Q: What surface of the target does the binder cover?
A: It covers the edge of a strand rich in aromatic and greasy side chains, together with nearby loops and a helix that carries several lysines. The target is a galactosyl transferase from Neocallimastigaceae, possibly one domain of it; such enzymes transfer galactose onto other molecules.

Target sequence: MIEGLKSKKYDWIFWVDSDVIILNPNIKLEVFLPNDNMSNVHIISAIDYLGNKNYCCGLNAGIFFIRVHEWSLNLLIRAISYPYFNKEKEIRHSDQTSLNNILIESNETEHYVIVPQQWFNNRHIKKGEFLFHIMGYGYKNKSETFKKFLNETKNDEGWYSKTNEEIRKEVLKYYELPKEQQLSIKIQP
Starting binder sequence: MSSIFYQVGGKQAVFFDSKGEDKPPIATYYAYIHQHIYFLKNYPDDFTEEEKKEIIKLIEKYKKKIQ

This is the structural model for those sequences.
Amino acid sequence: MIEGLKSKKYDWIFWVDSDVIILNPNIKLEVFLPNDNMSNVHIISAIDYLGNKNYCCGLNAGIFFIRVHEWSLNLLIRAISYPYFNKEKEIRHSDQTSLNNILIESNETEHYVIVPQQWFNNRHIKKGEFLFHIMGYGYKNKSETFKKFLNETKNDEGWYSKTNEEIRKEVLKYYELPKEQQLSIKIQP
Amino acid sequence: MSSIFYQVGGKQAVFFDSKGEDKPPIATYYAYIHQHIYFLKNYPDDFTEEEKKEIIKLIEKYKKKIQ
């Protein structure tokens, strides 16, 4: 973050686990970002374990977009400090829980957006999706899953069928929803 | 207009310029390349020599796309 603020050449960071499988490398990361009129939004994170009912869950910290901005640096510093100032609380996923609970407790809803899991935290493989996030049981099966998709994306053009324009259209529909109709997160243990 | 890439503890941070219309998805290419390098480095015994060659070919292909 600090180097990004100094350089001023880049305005966003894609933060991603190295064992996330990108299925369609032709997709521009920009298609997931807010509109220009949403300049107050500095972090985009997917809901974790989302069903269609919107009532679990926290954010996933394994994959997110964060704007190169002083607010974003402040957020990350707060997240590092959160376990120290909240020792009486049980924190199961120290960085993820800290980030999640800071956003809720600070009531900074204008600065973050929670998005559908399938955008970039997809746990259920469907042909044409941007990526697959190997979670839970992936420790043993990670290489086998990687080989599977290496082979399938080589032999089946259906994995590249979604275009940047199609994804951007769906993304823009979501950002046009009133905030109260968008996904929300809850305090996590 | 190039992307900067950082790796820390099995995670990556890809810096990019959101005004990248009309250019190839360079930031996505960096992430894709790094994903492949990660599996070769961390799970070397899980791949046959033929599979390793295929993975390296993909890495080189996308490196050329970045220039």
């Amino acid at each position: 973050m600090i180097e990004g603020l100094k350089s001023k050449k880049y305005d966003w960071i894609f933060w991603v686990d190295s064992d996330v499988i990108i299925l369609n490398p032709n997709i521009k990361l920009e298609v997931f970002l807010p509109n220009d009129n949403m300049s107050n939004v500095h972090i985009i994170s997917a809901i974790d374990y989302l069903g269609n009912k919107n009532y679990c869950c926290g954010l996933n910290a394994g994959i997110f977009f964060i704007r190169v901005h002083e607010w974003s640096l402040n957020l990350l510093i707060r997240a590092i400090s959160y376990p120290y100032f909240n020792k009486e609380k049980e924190i199961r996923h120290s960085d993820q829980t800290s980030l999640n609970n800071i956003l809720i407790e600070s009531n900074e809803t204008e600065h973050y957006v929670i998005v559908p899991q399938q955008w970039f935290n997809n746990r259920h493989i469907k042909k044409g999706e941007f990526l697959f996030h190997i979670m839970g049981y992936g420790y043993k099966n990670k290489s086998e899953t990687f080989k599977k998709f290496l082979n399938e994306t080589k032999n089946d053009e259906g994995w590249y069928s979604k275009t940047n324009e199609e994804i951007r259209k769906e993304v823009l529909k979501y950002y046009e929803l009133p905030k109260e109709q968008q996904l929300s997160i809850k305090i996590q243990p | 207009m190039s992307s900067i890439f950082y790796q820390v503890g099995g995670k990556q941070a890809v810096f990019f310029d959101s005004k990248g219309e009309d250019k190839p998805p360079i930031a996505t290419y960096y992430a894709y390349i790094h994903q492949h390098i990660y599996f070769l480095k961390n799970y070397p015994d899980d791949f046959t020599e033929e599979e390793k060659k295929e993975i390296i070919k993909l890495i080189e292909k996308y490196k050329k796309k970045i220039q």

Q: How does the starting binder sit there?
A: Its second strand pairs backbone to backbone with target residues such as Phe14, Val16 and Ser18. Its Phe16 reaches a greasy patch that includes target Trp12, Ile13 and Leu29, while its first helix lies near target Ile22 and Phe146.

Q: Where do the structures and outcomes come from?
A: All are computed, none measured: a structure prediction model scores each interface, and comparing those scores gives each effect.

## Design 1

Q: What do Ser3 to Ala, Gly10 to Glu and Phe15 to Leu do to the starting binder?
A: Predicted binding is improved, and all three replacements carry forward. Binder Phe15 packs on target Gly4, Tyr10, Ile13 and Val68; Leu15 keeps Tyr10 and Ile13. Glu10 retains the backbone hydrogen bonds to target Ser18, and residue 3 stays at the margin near Tyr10. Leucine is smaller but still greasy, which may be enough here, though the three effects cannot be separated.

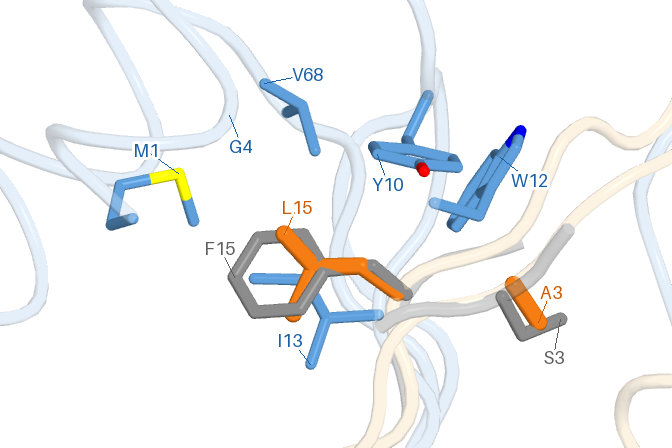
Phe15 to Leu and Ser3 to Ala, with the old side chains in gray, the new ones in orange and target residues including Tyr10, Ile13 and Val68 in blue. Dashes in these pictures mark polar contacts in a single prediction; only those that persist from model to model count as bonds in the text.

## Design 2

Q: How does the working design respond to Gln7 to Leu plus Asp17 to Gly?
A: The pair is predicted to be deleterious, so neither replacement is kept. Binder Gln7 hydrogen-bonds to target Ser18, and Leu7 only grazes it, probably because leucine has no polar group to offer. Binder Asp17 sits near target Asp11, a like-charge clash that Gly17 removes. That relief does not rescue the pair.

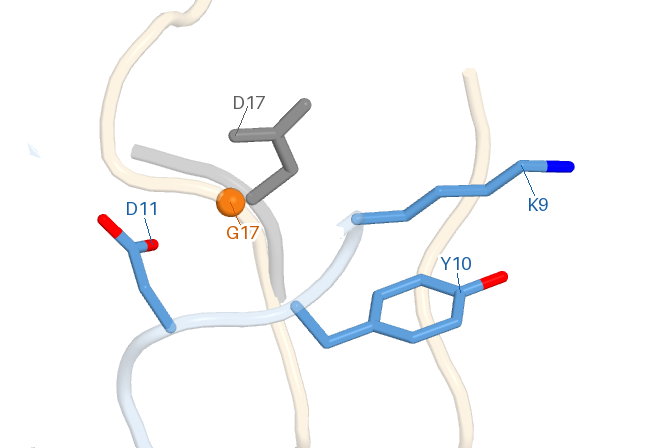
Asp17 to Gly, shown with target Lys9, Tyr10 and Asp11.

## Design 3

Q: Can Val14 to Ile, Tyr32 to His and Phe39 to Ile be made together?
A: Predicted binding is essentially unchanged, and the working design stays as it is. Ile14 keeps the backbone pairing with target Phe14 and adds packing on it. His32 keeps Pro25 but loses Ile22, while Ile39 holds on to Phe146 and gives up Asp19, Lys142 and Ser143. Small gains and losses may cancel.

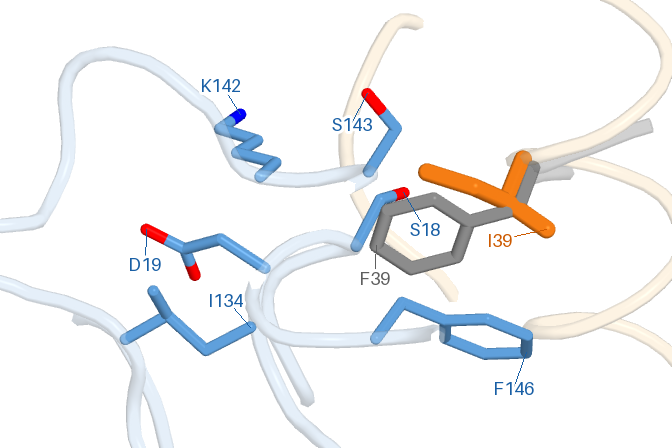
Phe39 to Ile, shown with target residues including Asp19, Lys142, Ser143 and Phe146.

## Design 4

Q: What follows from Phe5 to His, Val8 to Ala and Lys11 to Ser?
A: This design scores above the working design and replaces it, bringing all three changes along. Binder Lys11 forms a salt bridge with target Asp17; Ser11 makes a hydrogen bond to it instead, and both pack on Trp15. Ala8 still packs on Trp15, and residue 5 has no steady target contact either way. A short polar side chain seems able to satisfy Asp17, but no single replacement can be credited.

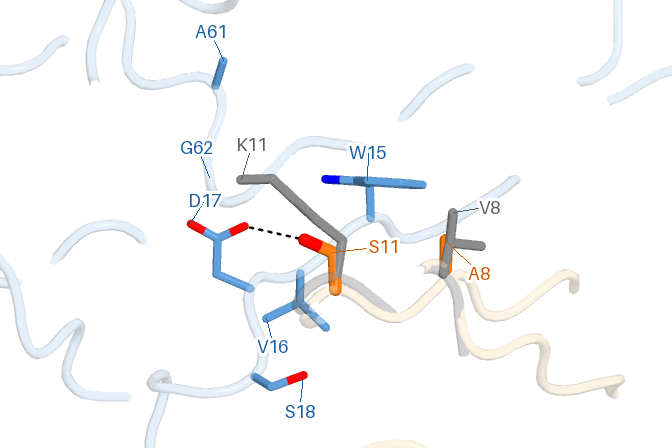
Lys11 to Ser and Val8 to Ala, shown with target residues including Trp15, Val16 and Asp17.

## Design 5

Q: Does it matter if Glu10 becomes Leu, Tyr38 becomes Leu and Glu51 becomes Asn?
A: Taken together, the replacements are predicted to be neutral, and none is adopted. Leu10 keeps the backbone hydrogen bonds to target Ser18, and Leu38 packs on Ser18 as Tyr38 does. The visible loss is at residue 51, where Glu has a salt bridge with target Lys147 and the uncharged Asn has almost no contact. That salt bridge may contribute little.

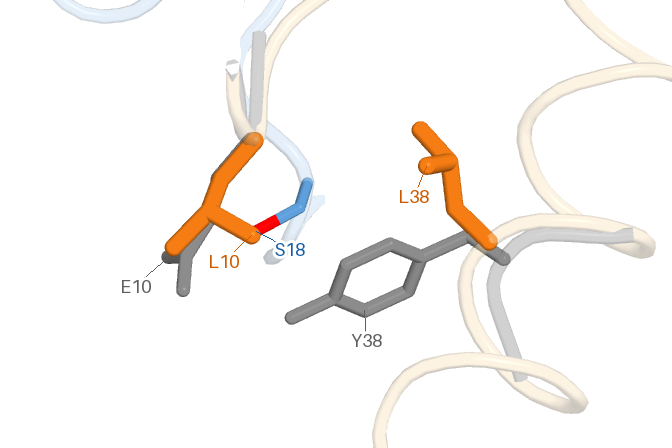
Glu10 to Leu and Tyr38 to Leu, shown with target Ser18.

## Design 6

Q: What is the effect of Asp22 to Gln, Thr28 to Val and Tyr29 to Ala?
A: Predicted binding is reduced, and the working design stands. Binder Thr28 packs on target Pro25 and Phe130, and its side chain hydrogen-bonds to the backbone of Ile27. Val28 packs more widely, on Ile22, Pro25, Leu29 and Phe130, but cannot make that bond. Its loss may matter, although Tyr29 also gives up a marginal contact with Pro25, and Asp22 one with Lys28.

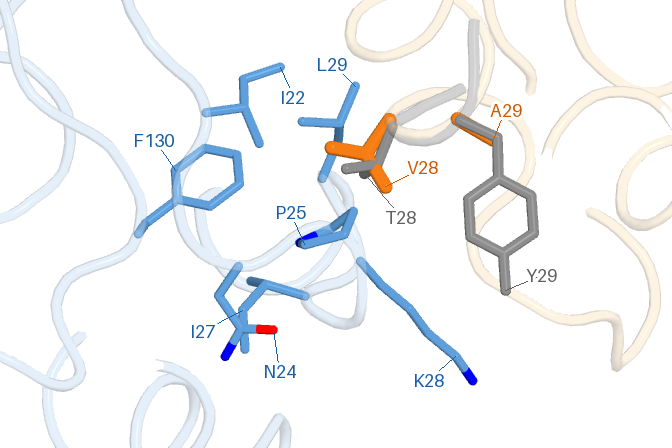
Thr28 to Val and Tyr29 to Ala, shown with target residues including Pro25, Ile27 and Phe130.

## Design 7

Q: How do Ser11 to Leu, Ala31 to Val and Tyr43 to Glu fare as a set?
A: This design scores far below the working design and is dropped. In the working design, binder Ser11 packs on target Trp15 and hydrogen-bonds to Asp17, Ala31 packs on Phe14, and Tyr43 lies at the margin of Lys142 and Ser143. The model places the new version without confidence, so its contacts cannot explain the fall. One plausible factor is that Leu11 cannot hydrogen-bond to Asp17 through its side chain.

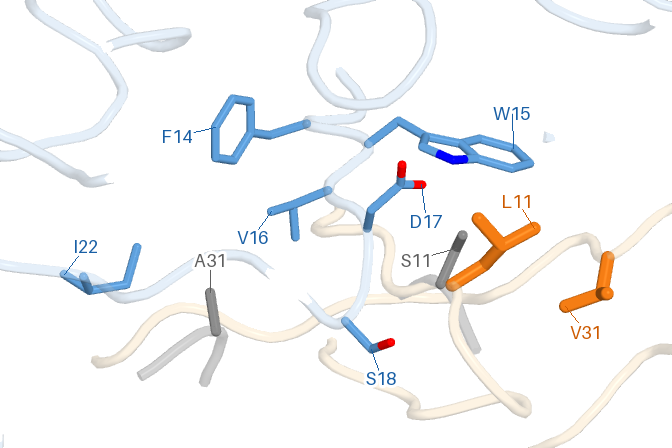
Ser11 to Leu and Ala31 to Val, shown with target residues including Phe14, Trp15 and Asp17.

## Design 8

Q: What if Ala8 goes to Val, Ser11 to His and Gln35 to Thr?
A: The predicted result is a tie, and the working design is retained. Val8 packs on target Trp15 just as Ala8 does. His11 keeps the hydrogen bond to Asp17 and widens the packing to Val16. Thr35 loses the packing on Ile21 and the side-chain hydrogen bond to the backbone of Ile22. Keeping a polar partner for Asp17 may help offset that loss.

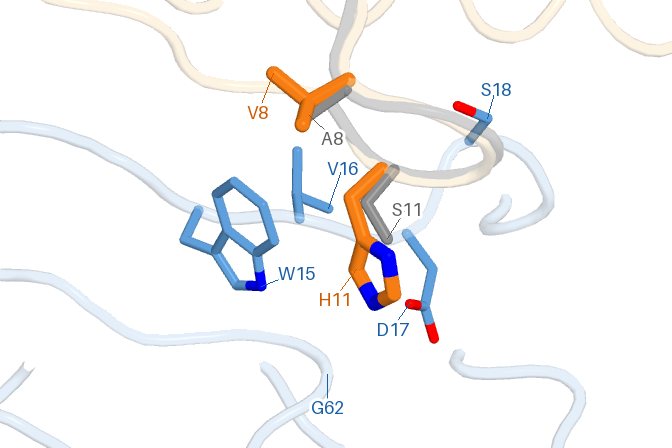
Ser11 to His and Ala8 to Val, shown with target residues including Trp15, Val16 and Asp17.

## Design 9

Q: Do Ile4 to Arg and Leu15 to Ala shift the balance?
A: No clear change is predicted, and both are left out. Arg4 still packs on target Tyr10 and gains a salt bridge with Glu3, as opposite charges allow. Ala15 keeps Tyr10 but, being smaller, loses Ile13. The new charge pair may make up for the lost greasy contact.

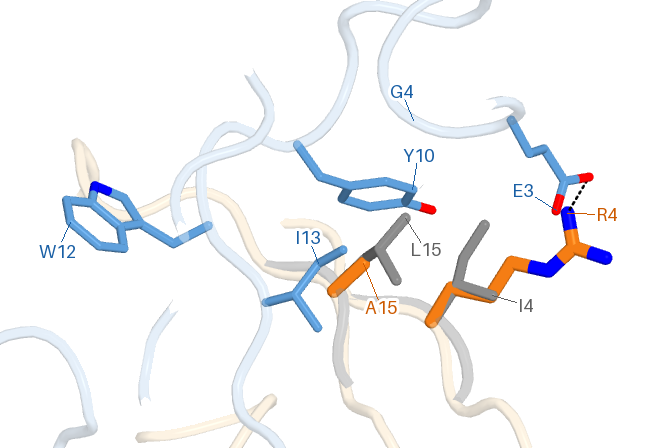
Leu15 to Ala and Ile4 to Arg, shown with target residues including Glu3, Tyr10 and Ile13.

## Design 10

Q: How are Ala8 to Ile, Phe16 to Tyr and Tyr43 to Phe received?
A: Together they are predicted to be deleterious, and the working design remains in place. Binder Phe16 packs on target Trp12, Ile13, Phe14, Leu29, Leu33 and Phe65. Tyr16 keeps its backbone pairing, but its packing shrinks to Leu29 and Glu30. The added hydroxyl probably suits this greasy patch poorly. Ile8 still packs on Trp15, and residue 43 is marginal in both versions.

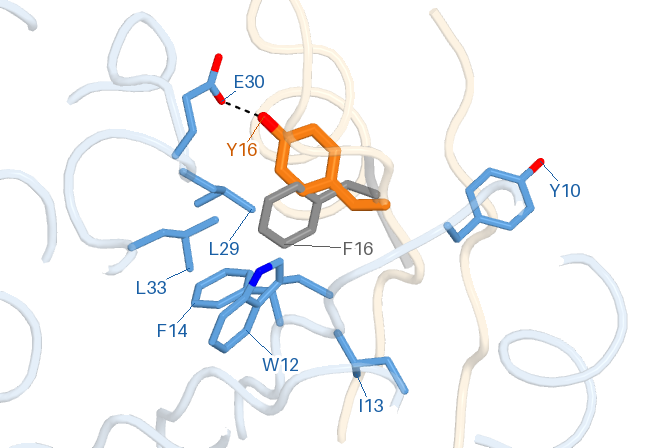
Phe16 to Tyr, shown with target residues including Trp12, Phe14, Leu29 and Leu33.

## Design 11

Q: Is there a benefit in Asp17 to Leu combined with Asp46 to Ala?
A: Predicted binding is reduced, so both replacements are discarded. Leu17 escapes the like charge of target Asp11 and gains packing on Trp12, Leu29 and Phe65. Ala46 keeps a backbone hydrogen bond to Lys147 but loses the hydrogen bond to Ser143, since alanine's side chain is not polar. Elsewhere, binder Ile4 loses Tyr10 and Ala8 loses Trp15. Which loss matters most is unclear.

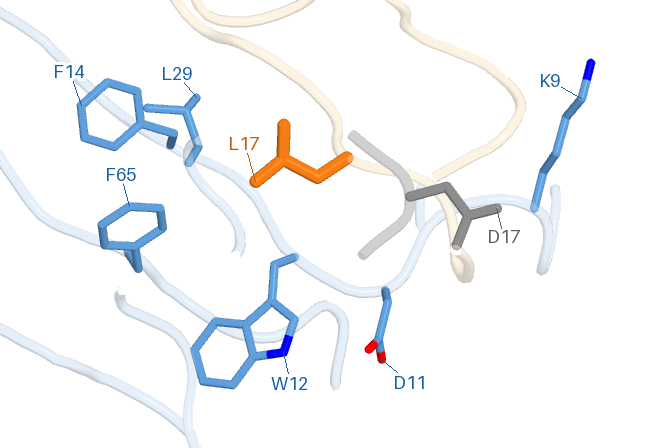
Asp17 to Leu, shown with target residues including Asp11, Trp12, Leu29 and Phe65.

## Design 12

Q: What do Phe16 to Leu, Ser18 to Glu and Glu54 to Asp bring?
A: This design scores below the working design, which is kept. Leu16 still packs on target Trp12, Leu29 and Phe65 but loses Ile13, Phe14 and Leu33, as a smaller side chain might. Glu18 gains a salt bridge with Arg67, yet brings its negative charge close to Asp11. Asp54 preserves the salt bridge with Lys154.

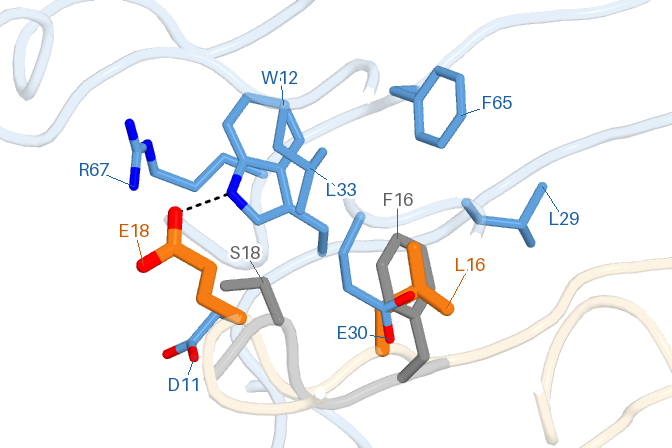
Phe16 to Leu and Ser18 to Glu, shown with target residues including Asp11, Trp12, Leu33 and Arg67.

## Design 13

Q: What happens with Gly20 to Ser and Gln35 to Thr?
A: The pair is predicted to be beneficial, and both replacements join the working design. Binder Gln35 packs on target Ile21 and hydrogen-bonds to the backbone of Ile22. The side chain of Thr35 instead hydrogen-bonds to the backbone of Ser18 and Val20. Ser20, like Gly20, sits at the margin of Glu30. The shorter polar side chain may fit this stretch well, though Thr35 also appears in the neutral Design 8.

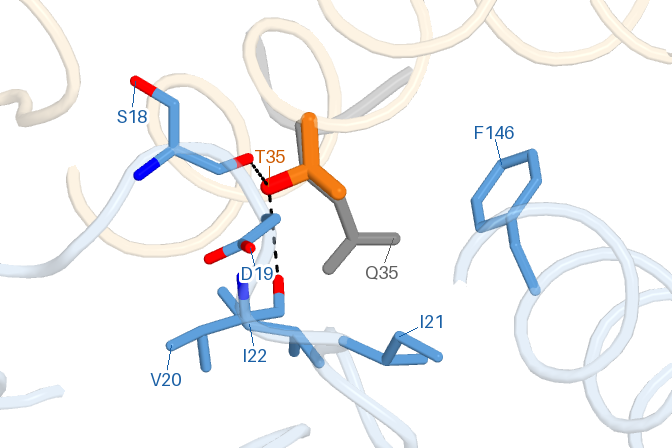
Gln35 to Thr, shown with target residues including Ser18, Val20, Ile21 and Ile22.

## Design 14

Q: Can the working design take Ser2 to Lys, Ser11 to Lys and Gln12 to Ile?
A: Predicted binding is reduced, and none of the three is kept. Lys11 forms a salt bridge with target Asp17 in place of the hydrogen bond from Ser11. Ile12 keeps both the backbone pairing and the packing on Val16, while residue 2 stays marginal. Thr35 loses its hydrogen bonds to the backbone of Ser18 and Val20, which may account for part of the drop.

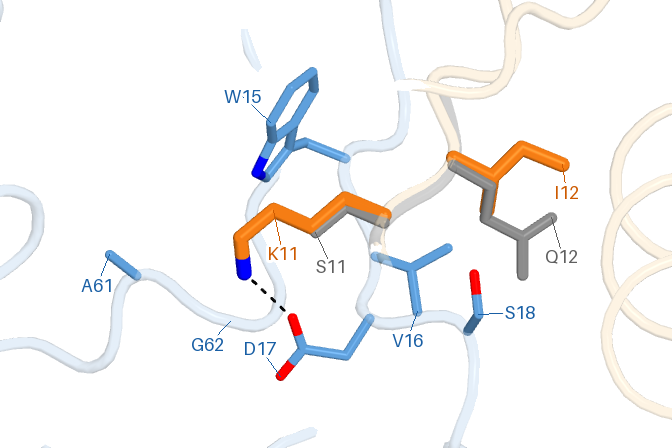
Ser11 to Lys and Gln12 to Ile, shown with target residues including Trp15, Val16 and Asp17.

## Design 15

Q: How does the interface take Phe39 to Glu, Tyr43 to Leu and Glu54 to Asp?
A: Badly, by prediction: the design scores far below the working design and is set aside. Binder Phe39 packs on target Asp19, Lys142, Ser143 and Phe146, and Tyr43 packs on Ser143. The new version has no reliable predicted placement, so there are no new contacts to compare. Putting Glu39 near the like-charged Asp19 and the greasy Phe146 may be part of the trouble.

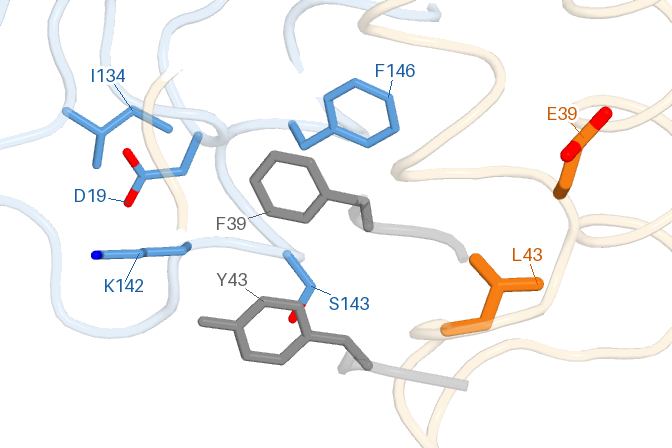
Phe39 to Glu and Tyr43 to Leu, laid onto the earlier design's pose, with target residues including Asp19, Lys142 and Phe146.

## Design 16

Q: And if Phe39 becomes Ser, Glu51 becomes Leu and Lys65 becomes Leu?
A: Predicted binding is improved, and all three replacements enter the working design. Ser39 gives up target Phe146 but packs on Tyr139 and Lys142 and hydrogen-bonds to Lys142. Leu51 trades the salt bridge with Lys147 for packing on Ser143 and Lys147. Residue 65 has no steady target contact before or after. A small polar group may suit the ground near Lys142, but the gain belongs to the set.

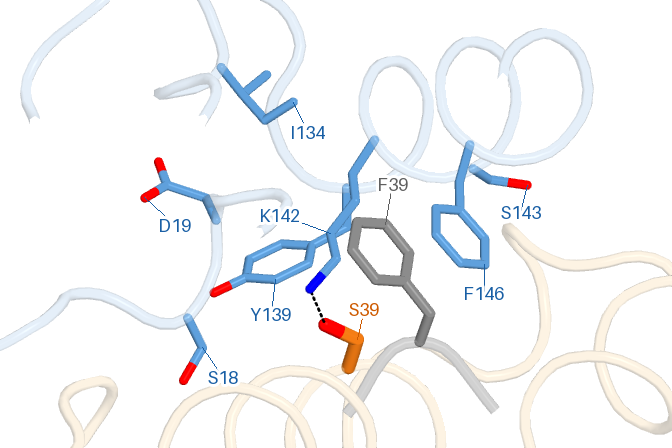
Phe39 to Ser, shown with target residues including Tyr139, Lys142 and Phe146.

## Design 17

Q: What is the outcome of Ala8 to Val, Glu10 to Asn and Gln12 to Val?
A: A large drop in predicted binding, which leaves the working design untouched. Binder Gln12 packs on target Val16 and hydrogen-bonds to Ser18. Val12 keeps only the backbone pairing with Val16, and its side chain has no polar group to replace the lost bond. Asn10 keeps part of the backbone bonding to Ser18, and Val8 still packs on Trp15. Contacts with Tyr139 from binder Tyr38 and Ser39 also vanish.

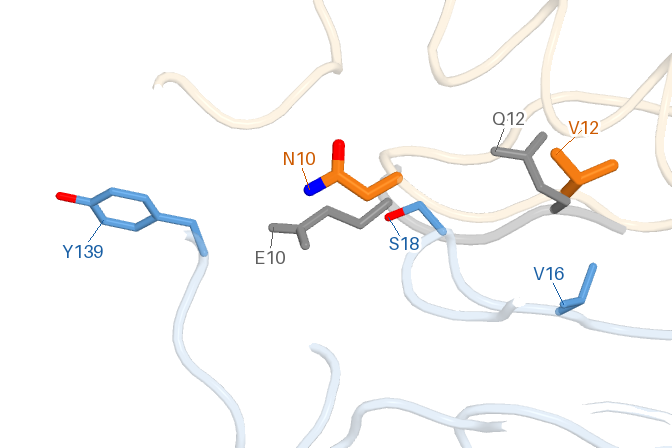
Gln12 to Val and Glu10 to Asn, shown with target Val16, Ser18 and Tyr139.

## Design 18

Q: Where do Met1 to Gly, Ala3 to Thr and Ser11 to Met lead?
A: To a design predicted to be strongly deleterious, so the replacements are rejected. Met11 packs on target Trp15, Val16, Asp17 and Gly62 but loses the hydrogen bond to Asp17, which its nonpolar side chain is poorly suited to make. Gly1 loses the backbone hydrogen bond to Tyr10, and binder Lys19 loses its salt bridge with Asp36. Residue 3 remains marginal.

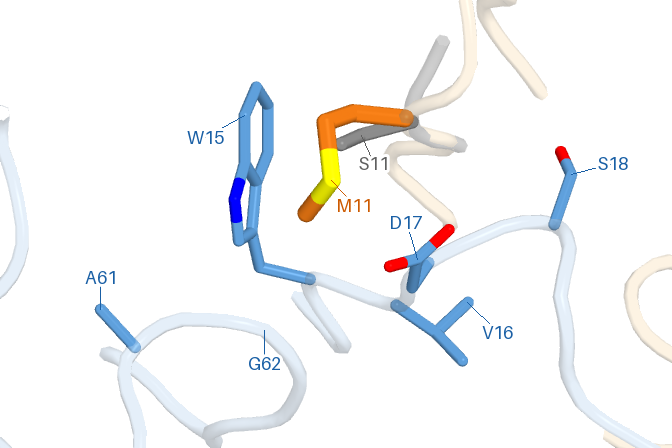
Ser11 to Met, shown with target residues including Trp15, Val16, Asp17 and Gly62.

## The overall best

Q: Which design comes out on top?
A: The best is Design 16, which also carries the replacements kept from Designs 1, 4 and 13. It is predicted to bind far better than the starting binder, and its interface is modelled with confidence.

Final binder sequence: MSAIHYQAGESQAVLFDSKSEDKPPIATYYAYIHTHIYSLKNYPDDFTEELKKEIIKLIEKYKKLIQ

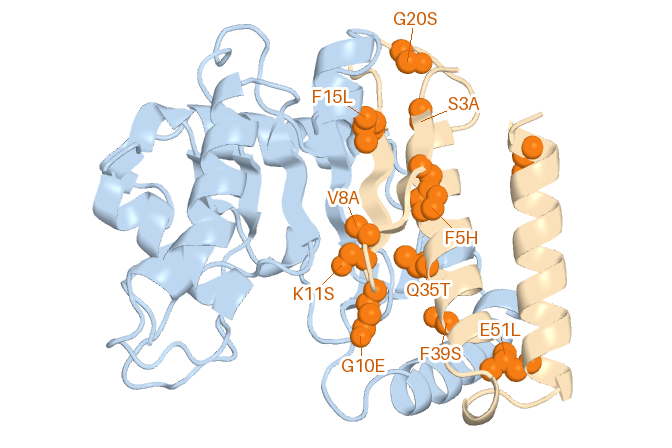
The whole final complex, with the target in pale blue, the binder in pale orange and the side chains that differ from the start as orange spheres.

## What this target wants

Q: Which binder positions carry the interface, and what does each need?
A: The predictions favor a large, purely greasy aromatic at position 16, facing target Trp12, Ile13, Phe14, Leu29, Leu33 and Phe65; Tyr and Leu there both belong to weaker designs. Position 11 seems to want a polar side chain that can reach Asp17. Ser does well, His is neutral in its set, and Lys gives mixed results. Position 12 favors Gln, which can pack on Val16 and hydrogen-bond to Ser18. At position 35, Thr appears in one neutral set and one improved set. Position 39 accepts Ser or Ile, and position 51 does not seem to need its salt bridge with Lys147.

Q: What is best avoided?
A: The predictions disfavor Leu or Met at position 11, Ile or Val at position 12 and Glu at position 39. Asp17 of the binder is also better left alone: despite the nearby target Asp11, both sets that replace it score lower. Every design here changes several residues at once, so these are leanings rather than isolated effects.